# A helical minibinder against an Rrf2 family regulator

This site on an Rrf2 family transcriptional regulator from Pseudomonadota is largely hydrophobic, with polar and charged groups scattered among its helices and loops. A binder has to cover the nonpolar surface without crowding it or stranding a charge away from water. The starting design is a 68-residue minibinder with two helices. All structures and binding effects here are predicted, not measured.

Target sequence: MAKDARLTRVTHVLVHMAGHGGLAASDRIAEMLGTNPVVVRRMMGLLRNAGLVRSTAGARGGWQLTRELRDITLLEVHRALQSSVFSIDAGTMAAPCKVERAANEAIAGALDTGRQAFENALANITLDDVRAATSL

Starting binder sequence: SEELIKLLKELLEESKKARAELIDASREFKRNPTAESLKAFEQAYFDADDVESEIEYTIEKIEKEAAN

Predicted complex (target, then binder):
Amino acid sequence: MAKDARLTRVTHVLVHMAGHGGLAASDRIAEMLGTNPVVVRRMMGLLRNAGLVRSTAGARGGWQLTRELRDITLLEVHRALQSSVFSIDAGTMAAPCKVERAANEAIAGALDTGRQAFENALANITLDDVRAATSL
Amino acid sequence: SEELIKLLKELLEESKKARAELIDASREFKRNPTAESLKAFEQAYFDADDVESEIEYTIEKIEKEAAN
């Protein structure tokens, strides 16, 4: 069970992109994250599949935000990244059905309540809120 | 197993505490978005996510044992 700081790191990348016209090249993102461009392209591919960024044409390649920071919630970023980590996922994960053979209805209800609370907390925060906290 | 079910129930109690802290930190960050409240929210998120990962792993073990 590994901790995953990916949500925080991706969030800061997206905020940075907004401050630079919404554009960033994979090499620049890799430099910001202290990783290699292959990891960055896979990560940004997940965000593209969720509609948060698009790839740009050109010899250098790059990524463009598709929406304003105020219109992107932390829940959307969390869900986009979920396919790579063991994290709470309101729509696709540890459904009560997986537990019913080994657990009772109270356990299944507790899991659903916990998932909803977690999702509500993330849904209330936008990337613009993160920008405000990191900018002066 | 009974041991795994007991562990799952204990983790669910830990999850309640972590979620309460996450909700509080989320509301404080939204109300007052500063570097400090962001850091507190991020810590509460990681704590809650860590407990949820342990729950998911424990469920997977229970399901694996039931499938055998």
């Amino acid at each position: 069970m590994a901790k995953d700081a990916r949500l925080t790191r991706v969030t800061h990348v997206l905020v940075h992109m907004a401050g630079h016209g919404g554009l960033a090249a994979s090499d620049r993102i890799a430099e910001m994250l202290g990783t290699n461009p292959v990891v960055v392209r896979r990560m940004m591919g997940l965000l593209r599949n969720a509609g948060l960024v698009r790839s740009t044409a050109g010899a250098r390649g790059g990524w463009q935000l598709t929406r304003e920071l105020r219109d992107i919630t932390l829940l959307e970023v969390h869900r986009a990244l979920q396919s790579s980590v063991f994290s709470i996922d309101a729509g696709t994960m540890a459904a009560p059905c997986k537990v019913e053979r080994a657990a009772n209805e109270a356990i299944a209800g507790a899991l659903d309540t916990g998932r909803q609370a977690f999702e509500n907390a993330l849904a209330n925060i936008t990337l613009d809120d993160v920008r405000a906290a990191t900018s002066l | 197993s009974e041991e795994l079910i007991k562990l799952l129930k204990e983790l669910l109690e830990e999850s309640k505490k972590a979620r309460a802290e996450l909700i509080d930190a989320s509301r404080e960050f939204k109300r007052n978005p500063t570097a400090e409240s962001l850091k507190a929210f991020e810590q509460a998120y990681f704590d809650a996510d860590d407990v949820e990962s342990e729950i998911e792993y424990t469920i997977e073990k229970i399901e694996k044992e039931a499938a055998n």

Mutations always name binder residues, and each mutant is made from, and compared with, the best design so far.

## Around target Phe86 and Phe118

In p.Glu52Phe + p.Glu56Ile, binder Glu52 starts without a steady partner, while Glu56 grazes target Phe86, Ser87 and Ile88. Predicted affinity stays about level. Phe52 meets target Val85, Phe86 and Leu111, and Ile56 meets Ile88. Packing lost at binder Leu12 and Ile59 may offset these gains, and neither mutation is kept.

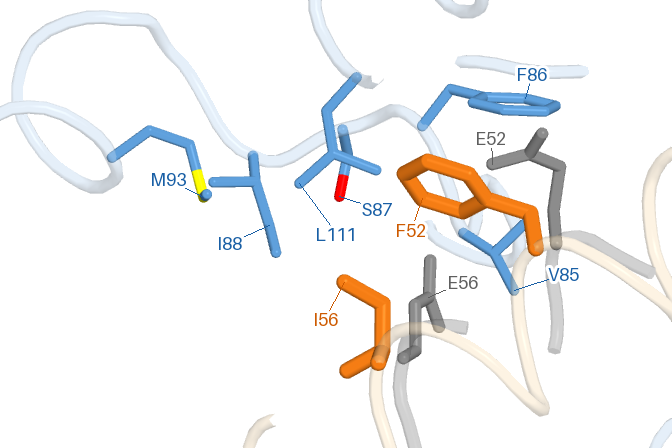
Mutations p.Glu52Phe + p.Glu56Ile, with old side chains gray, new ones orange and target residues, including Val85, Phe86, Ile88 and Leu111, blue. Dashes in these pictures mark polar contacts in a single prediction; the text goes by what most predictions agree on, which may be fewer bonds.

Mutant p.Ala48Phe enlarges a helix 2 residue that has no stable target contact. The computed effect is unfavorable for binding. The ring reaches target Gly114 and Phe118, but binder Leu22 and Ser26 lose interactions with target Ala121, suggesting that the bulk displaces helix 1.

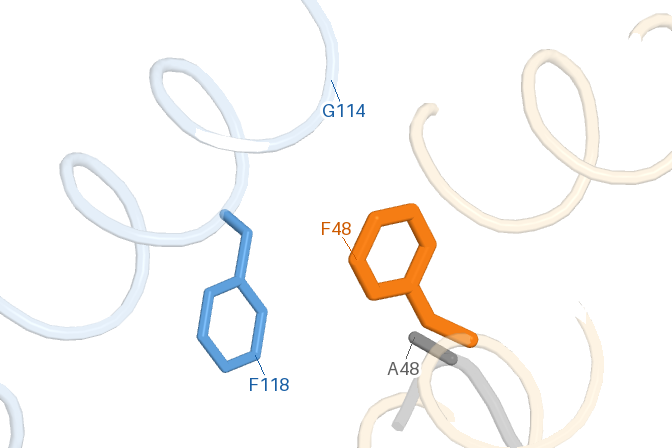
Mutation p.Ala48Phe beside target Gly114 and Phe118.

Mutant p.Leu22Phe alters a helix 1 residue lying against target Phe118 and Ala121. Grafting it on greatly improves the predicted grip, and it becomes the best design so far. Phe22 keeps the same partners, while binder Lys30 gains packing with target Asn124 and binder Ser26 leaves Ala121. A broad aromatic ring probably fills this hydrophobic patch more completely.

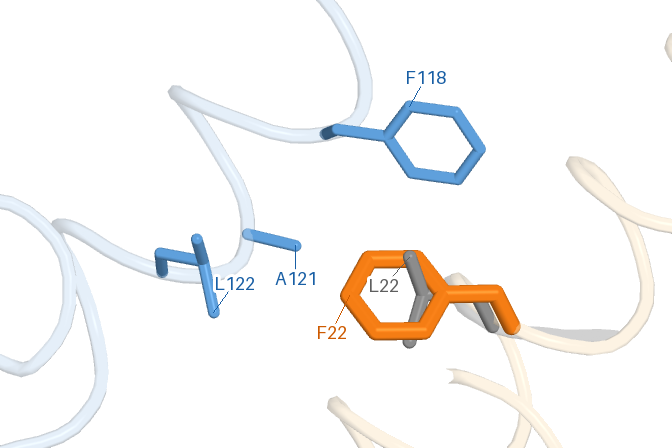
Mutation p.Leu22Phe with target Phe118, Ala121 and Leu122.

In p.Ala48Lys + p.Ala66Ile, the first alanine has no steady partner and the second only brushes target Ala95. Predicted affinity falls sharply, and the binder cannot be placed reliably. A charge near target Phe118 could be costly to bury, but the two mutations are not tested separately.

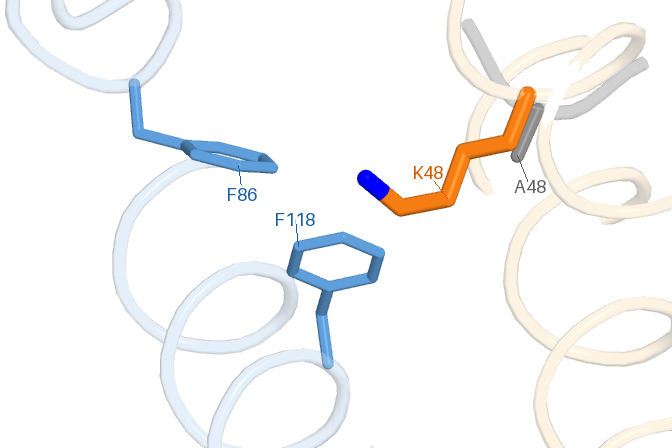
Mutation p.Ala48Lys near target Phe86 and Phe118.

## The binder's loop and second helix

Mutant p.Pro33Trp replaces the loop proline resting on target Ala132. The predicted effect on binding is strongly unfavorable, with no dependable bound arrangement. Proline may shape the turn between the helices, or tryptophan may simply be too large.

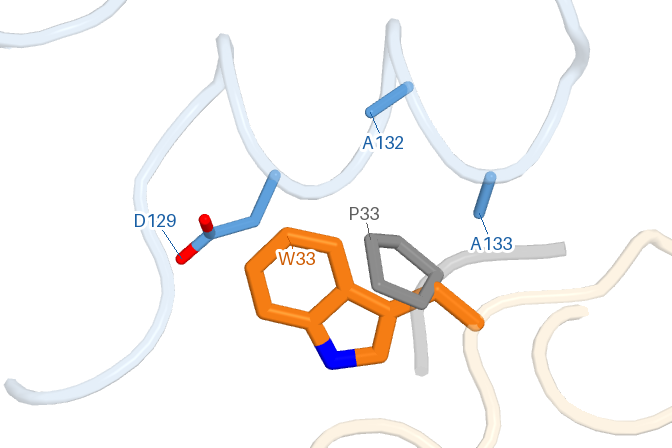
Mutation p.Pro33Trp with target Asp129, Ala132 and Ala133.

Mutant p.Tyr45His changes a residue that touches target Leu7. It greatly loosens the modelled grip. His45 contacts target Asp4, Leu7 and Phe118, but binder Asp49 now lies close to target Asp4. Repulsion between these carboxylates, along with a more polar ring at 45, may explain the loss.

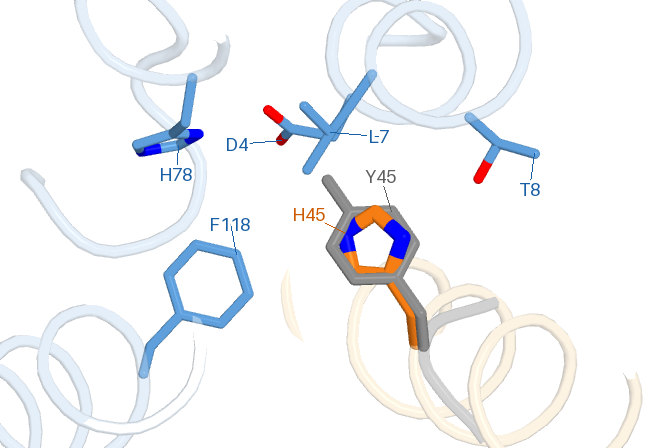
Mutation p.Tyr45His among target Asp4, Leu7 and Phe118.

In p.Tyr45Ile + p.Ile62Thr, the same tyrosine on target Leu7 changes alongside an isoleucine with no steady contact. Predicted affinity holds roughly level, and the pair is left behind. Ile45 settles against target Phe118, while Thr62 stays unengaged. One nonpolar contact seems able to replace another here.

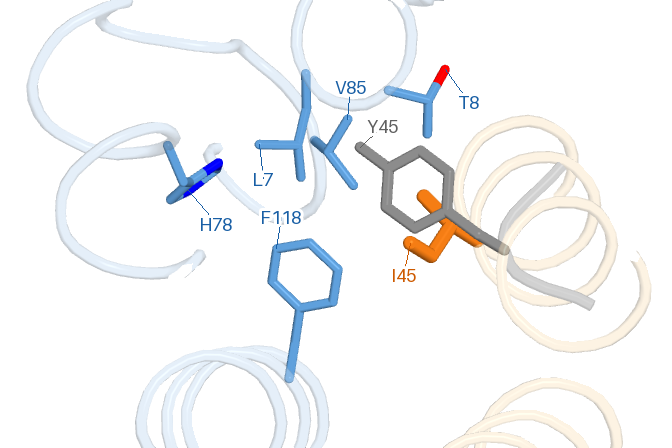
Mutation p.Tyr45Ile near target Leu7, His78 and Phe118.

In p.Leu8Val + p.Asp49Tyr, the leucine sits on target Ile107 and the aspartate skims target Val85. The computed effect is favorable for binding, and both mutations carry forward. Val8 retains Ile107, while Tyr49 packs against target Asp4 and Val85 and hydrogen-bonds to Asp4. Replacing a like charge with a hydrogen-bond donor is a plausible benefit, though it is not isolated.

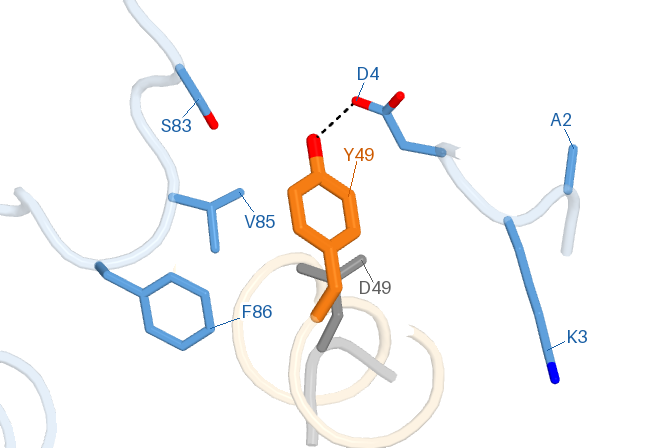
Mutation p.Asp49Tyr beside target Asp4, Val85 and Phe86.

## Around target Ala121 and Met93

Mutant p.Phe22Leu restores the original leucine where the ring now touches target Phe118, Ala121 and Leu122. The predicted grip loosens greatly. Leu22 keeps the first two partners but misses Leu122, and binder Ala35 loses its backbone hydrogen bond to target Ala133. This supports the idea that the patch needs phenylalanine's size and shape.

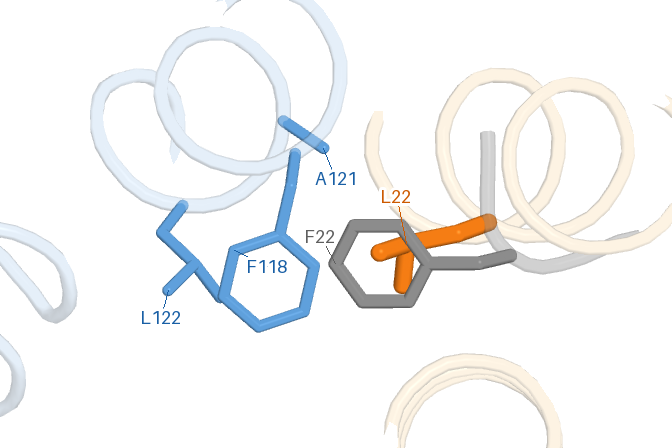
Mutation p.Phe22Leu with target Phe118, Ala121 and Leu122.

In p.Glu54Tyr + p.Glu63Asp, Glu54 scarcely reaches target Met1, while Glu63 hydrogen-bonds to target Thr92 and leans on Met93. Expected affinity is about the same, so neither mutation is retained. Tyr54 finds no steady partner, and Asp63 keeps Met93 without the hydrogen bond, which perhaps contributes little.

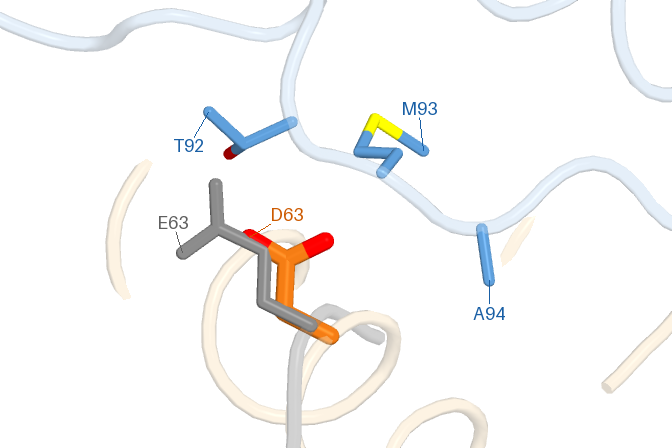
Mutation p.Glu63Asp beside target Thr92, Met93 and Ala94.

Mutant p.Phe22Gln + p.Asp47Ser replaces the ring on target Phe118, Ala121 and Leu122, plus an aspartate with no stable contact. The computed effect is very unfavorable for binding, and no trustworthy pose emerges. A polar amide probably suits that nonpolar patch poorly, although Ser47 may contribute.

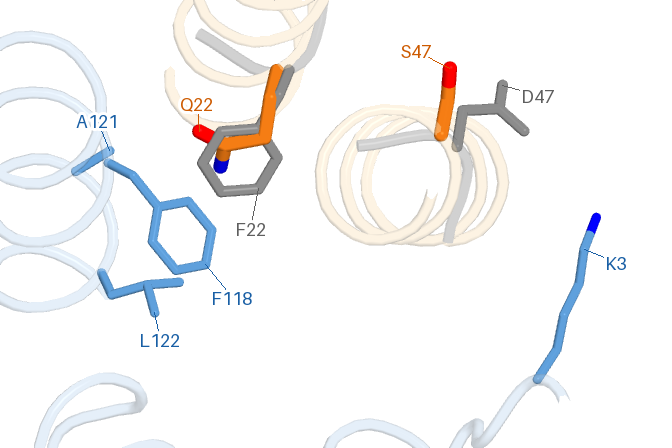
Mutations p.Phe22Gln + p.Asp47Ser with target Lys3, Phe118, Ala121 and Leu122.

## Along both binder helices

In p.Phe46Arg + p.Glu52Tyr, Phe46 initially contacts target Lys3, Ala5 and Thr8, and Glu52 contacts target Val85 and Phe86. Adding the pair improves the predicted grip, and both are kept. Arg46 has no steady partner, whereas Tyr52 spans target Val85, Phe86, Leu111 and Phe118. Bridging loop and helix may help, but the earlier Phe52 mutant was neutral, so an aromatic ring here is no guarantee, and neither mutation earns sole credit.

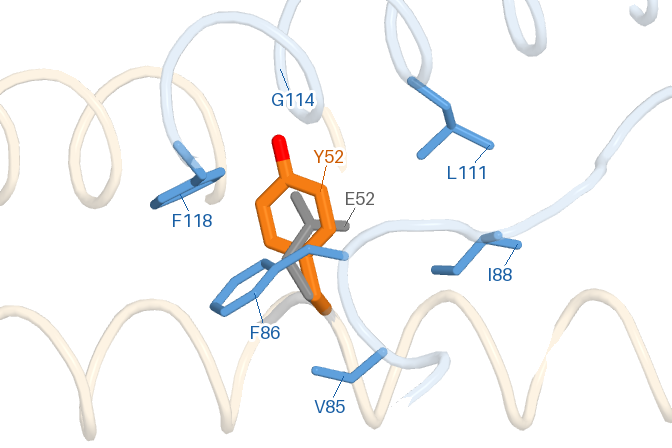
Mutation p.Glu52Tyr among target Val85, Phe86, Leu111 and Phe118.

Mutant p.Phe29Arg + p.Tyr49Trp changes two rings: Phe29 lies on target Ile125, Asp129, Val130 and Ala133, and Tyr49 on target Asp4, Val85 and Phe86. Predicted affinity drops steeply, leaving the binder's placement uncertain. Charge in a mostly nonpolar pocket, crowding at 49, or both could be responsible.

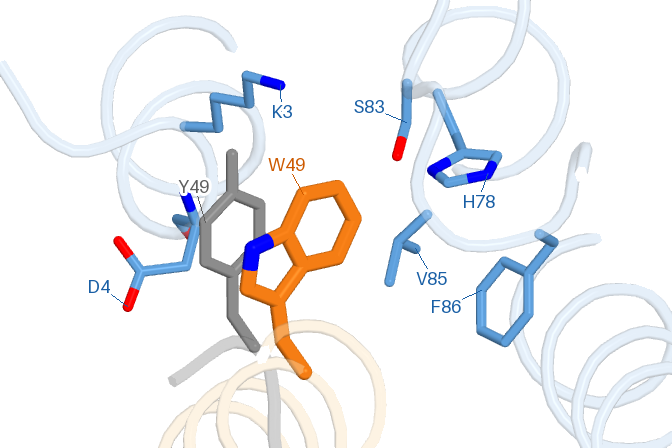
Mutation p.Tyr49Trp near target Asp4, Val85 and Phe86.

Mutant p.Phe22Ser + p.Glu63Ile replaces the ring against target Phe118, Ala121 and Leu122 and the glutamate against target Thr92 and Met93. The modelled effect on binding is highly unfavorable, with no reliable complex. Serine likely leaves the hydrophobic patch unfilled, consistent with the other mutants at 22, though Ile63 cannot be cleared.

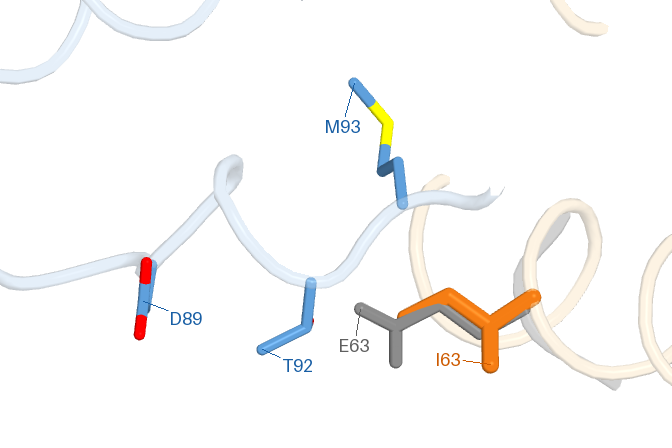
Mutation p.Glu63Ile, overlaid on the earlier design's pose, with target Asp89, Thr92 and Met93.

Mutant p.Leu12Pro alters a helix 1 residue covering target Ile107, Ala110 and Leu111. Introducing it loosens the predicted grip. Pro12 retains only Ile107, and binder Val8 shifts from target Ile107 to Ala103. Proline is shorter and lacks a backbone amide hydrogen, so it probably both reduces packing and distorts the helix.

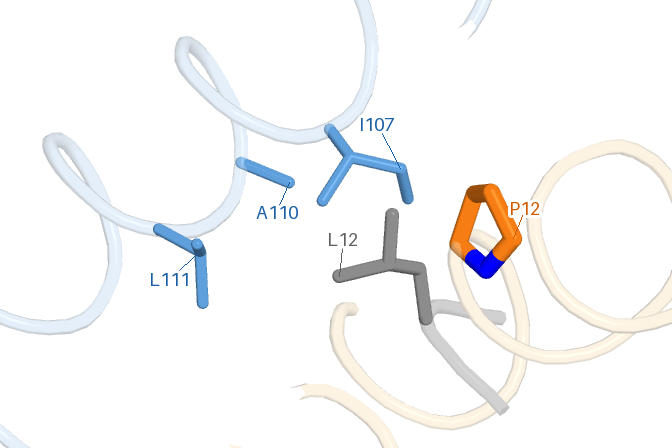
Mutation p.Leu12Pro beside target Ile107, Ala110 and Leu111.

In p.Ala35Thr + p.Tyr45Leu, Ala35 shares a backbone hydrogen bond with target Ala133, and Tyr45 touches target Leu7 and Phe86. Predicted affinity falls. Thr35 still hydrogen-bonds to Ala133, but Leu45 only grazes target Leu7 and Thr8, and binder Phe22 loses target Leu122. Looser packing is a likely cause, though either mutation could produce it, and the earlier Ile45 mutant suggests a ring is not essential.

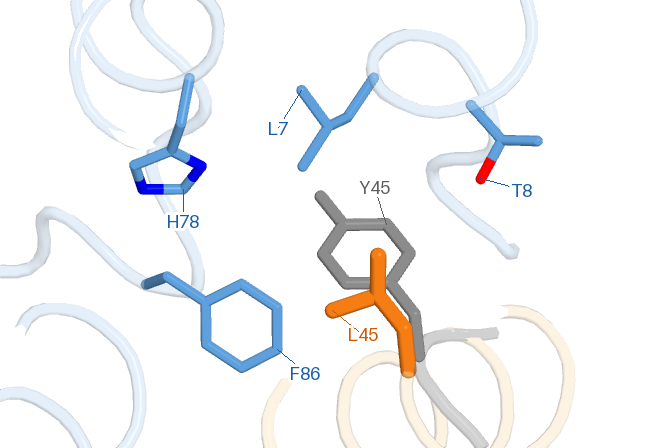
Mutation p.Tyr45Leu with target Leu7, Thr8 and Phe86.

## The whole interface

The best design overall carries p.Leu8Val + p.Leu22Phe + p.Phe46Arg + p.Asp49Tyr + p.Glu52Tyr. It is predicted to bind far better than the starting design, and its interface is modelled with confidence.

Final binder sequence: SEELIKLVKELLEESKKARAEFIDASREFKRNPTAESLKAFEQAYRDAYDVYSEIEYTIEKIEKEAAN

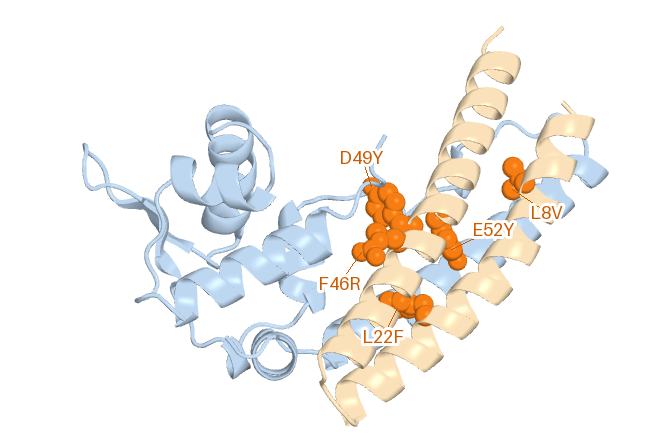
The final complex, with the target pale blue, the binder pale orange and side chains that differ from the start as orange spheres.

The predictions most clearly favor phenylalanine at binder position 22, against target Phe118, Ala121 and Leu122. They also favor designs with tyrosines at 49 and 52, covering target Val85 and Phe86 and reaching Asp4 and Leu111, although each arrives with a second mutation.

Around this center, the favored design keeps nonpolar side chains at 8 and 12 on target Ile107, Phe29 and Leu38 on target Val130 and Ala133, and Phe41 on target Leu74 and Ile125. Binder Lys30 adds a salt bridge to target Asp129, Pro33 occupies the turn, and position 45 accommodates tyrosine or, apparently, isoleucine.

The predictions argue against smaller or polar residues at 22, bulk at 48, histidine at 45, tryptophan at 33 and proline at 12. Paired mutants also cast doubt on positive charge at 29 or 48. New contacts appear most useful when they leave the packing of both helices intact.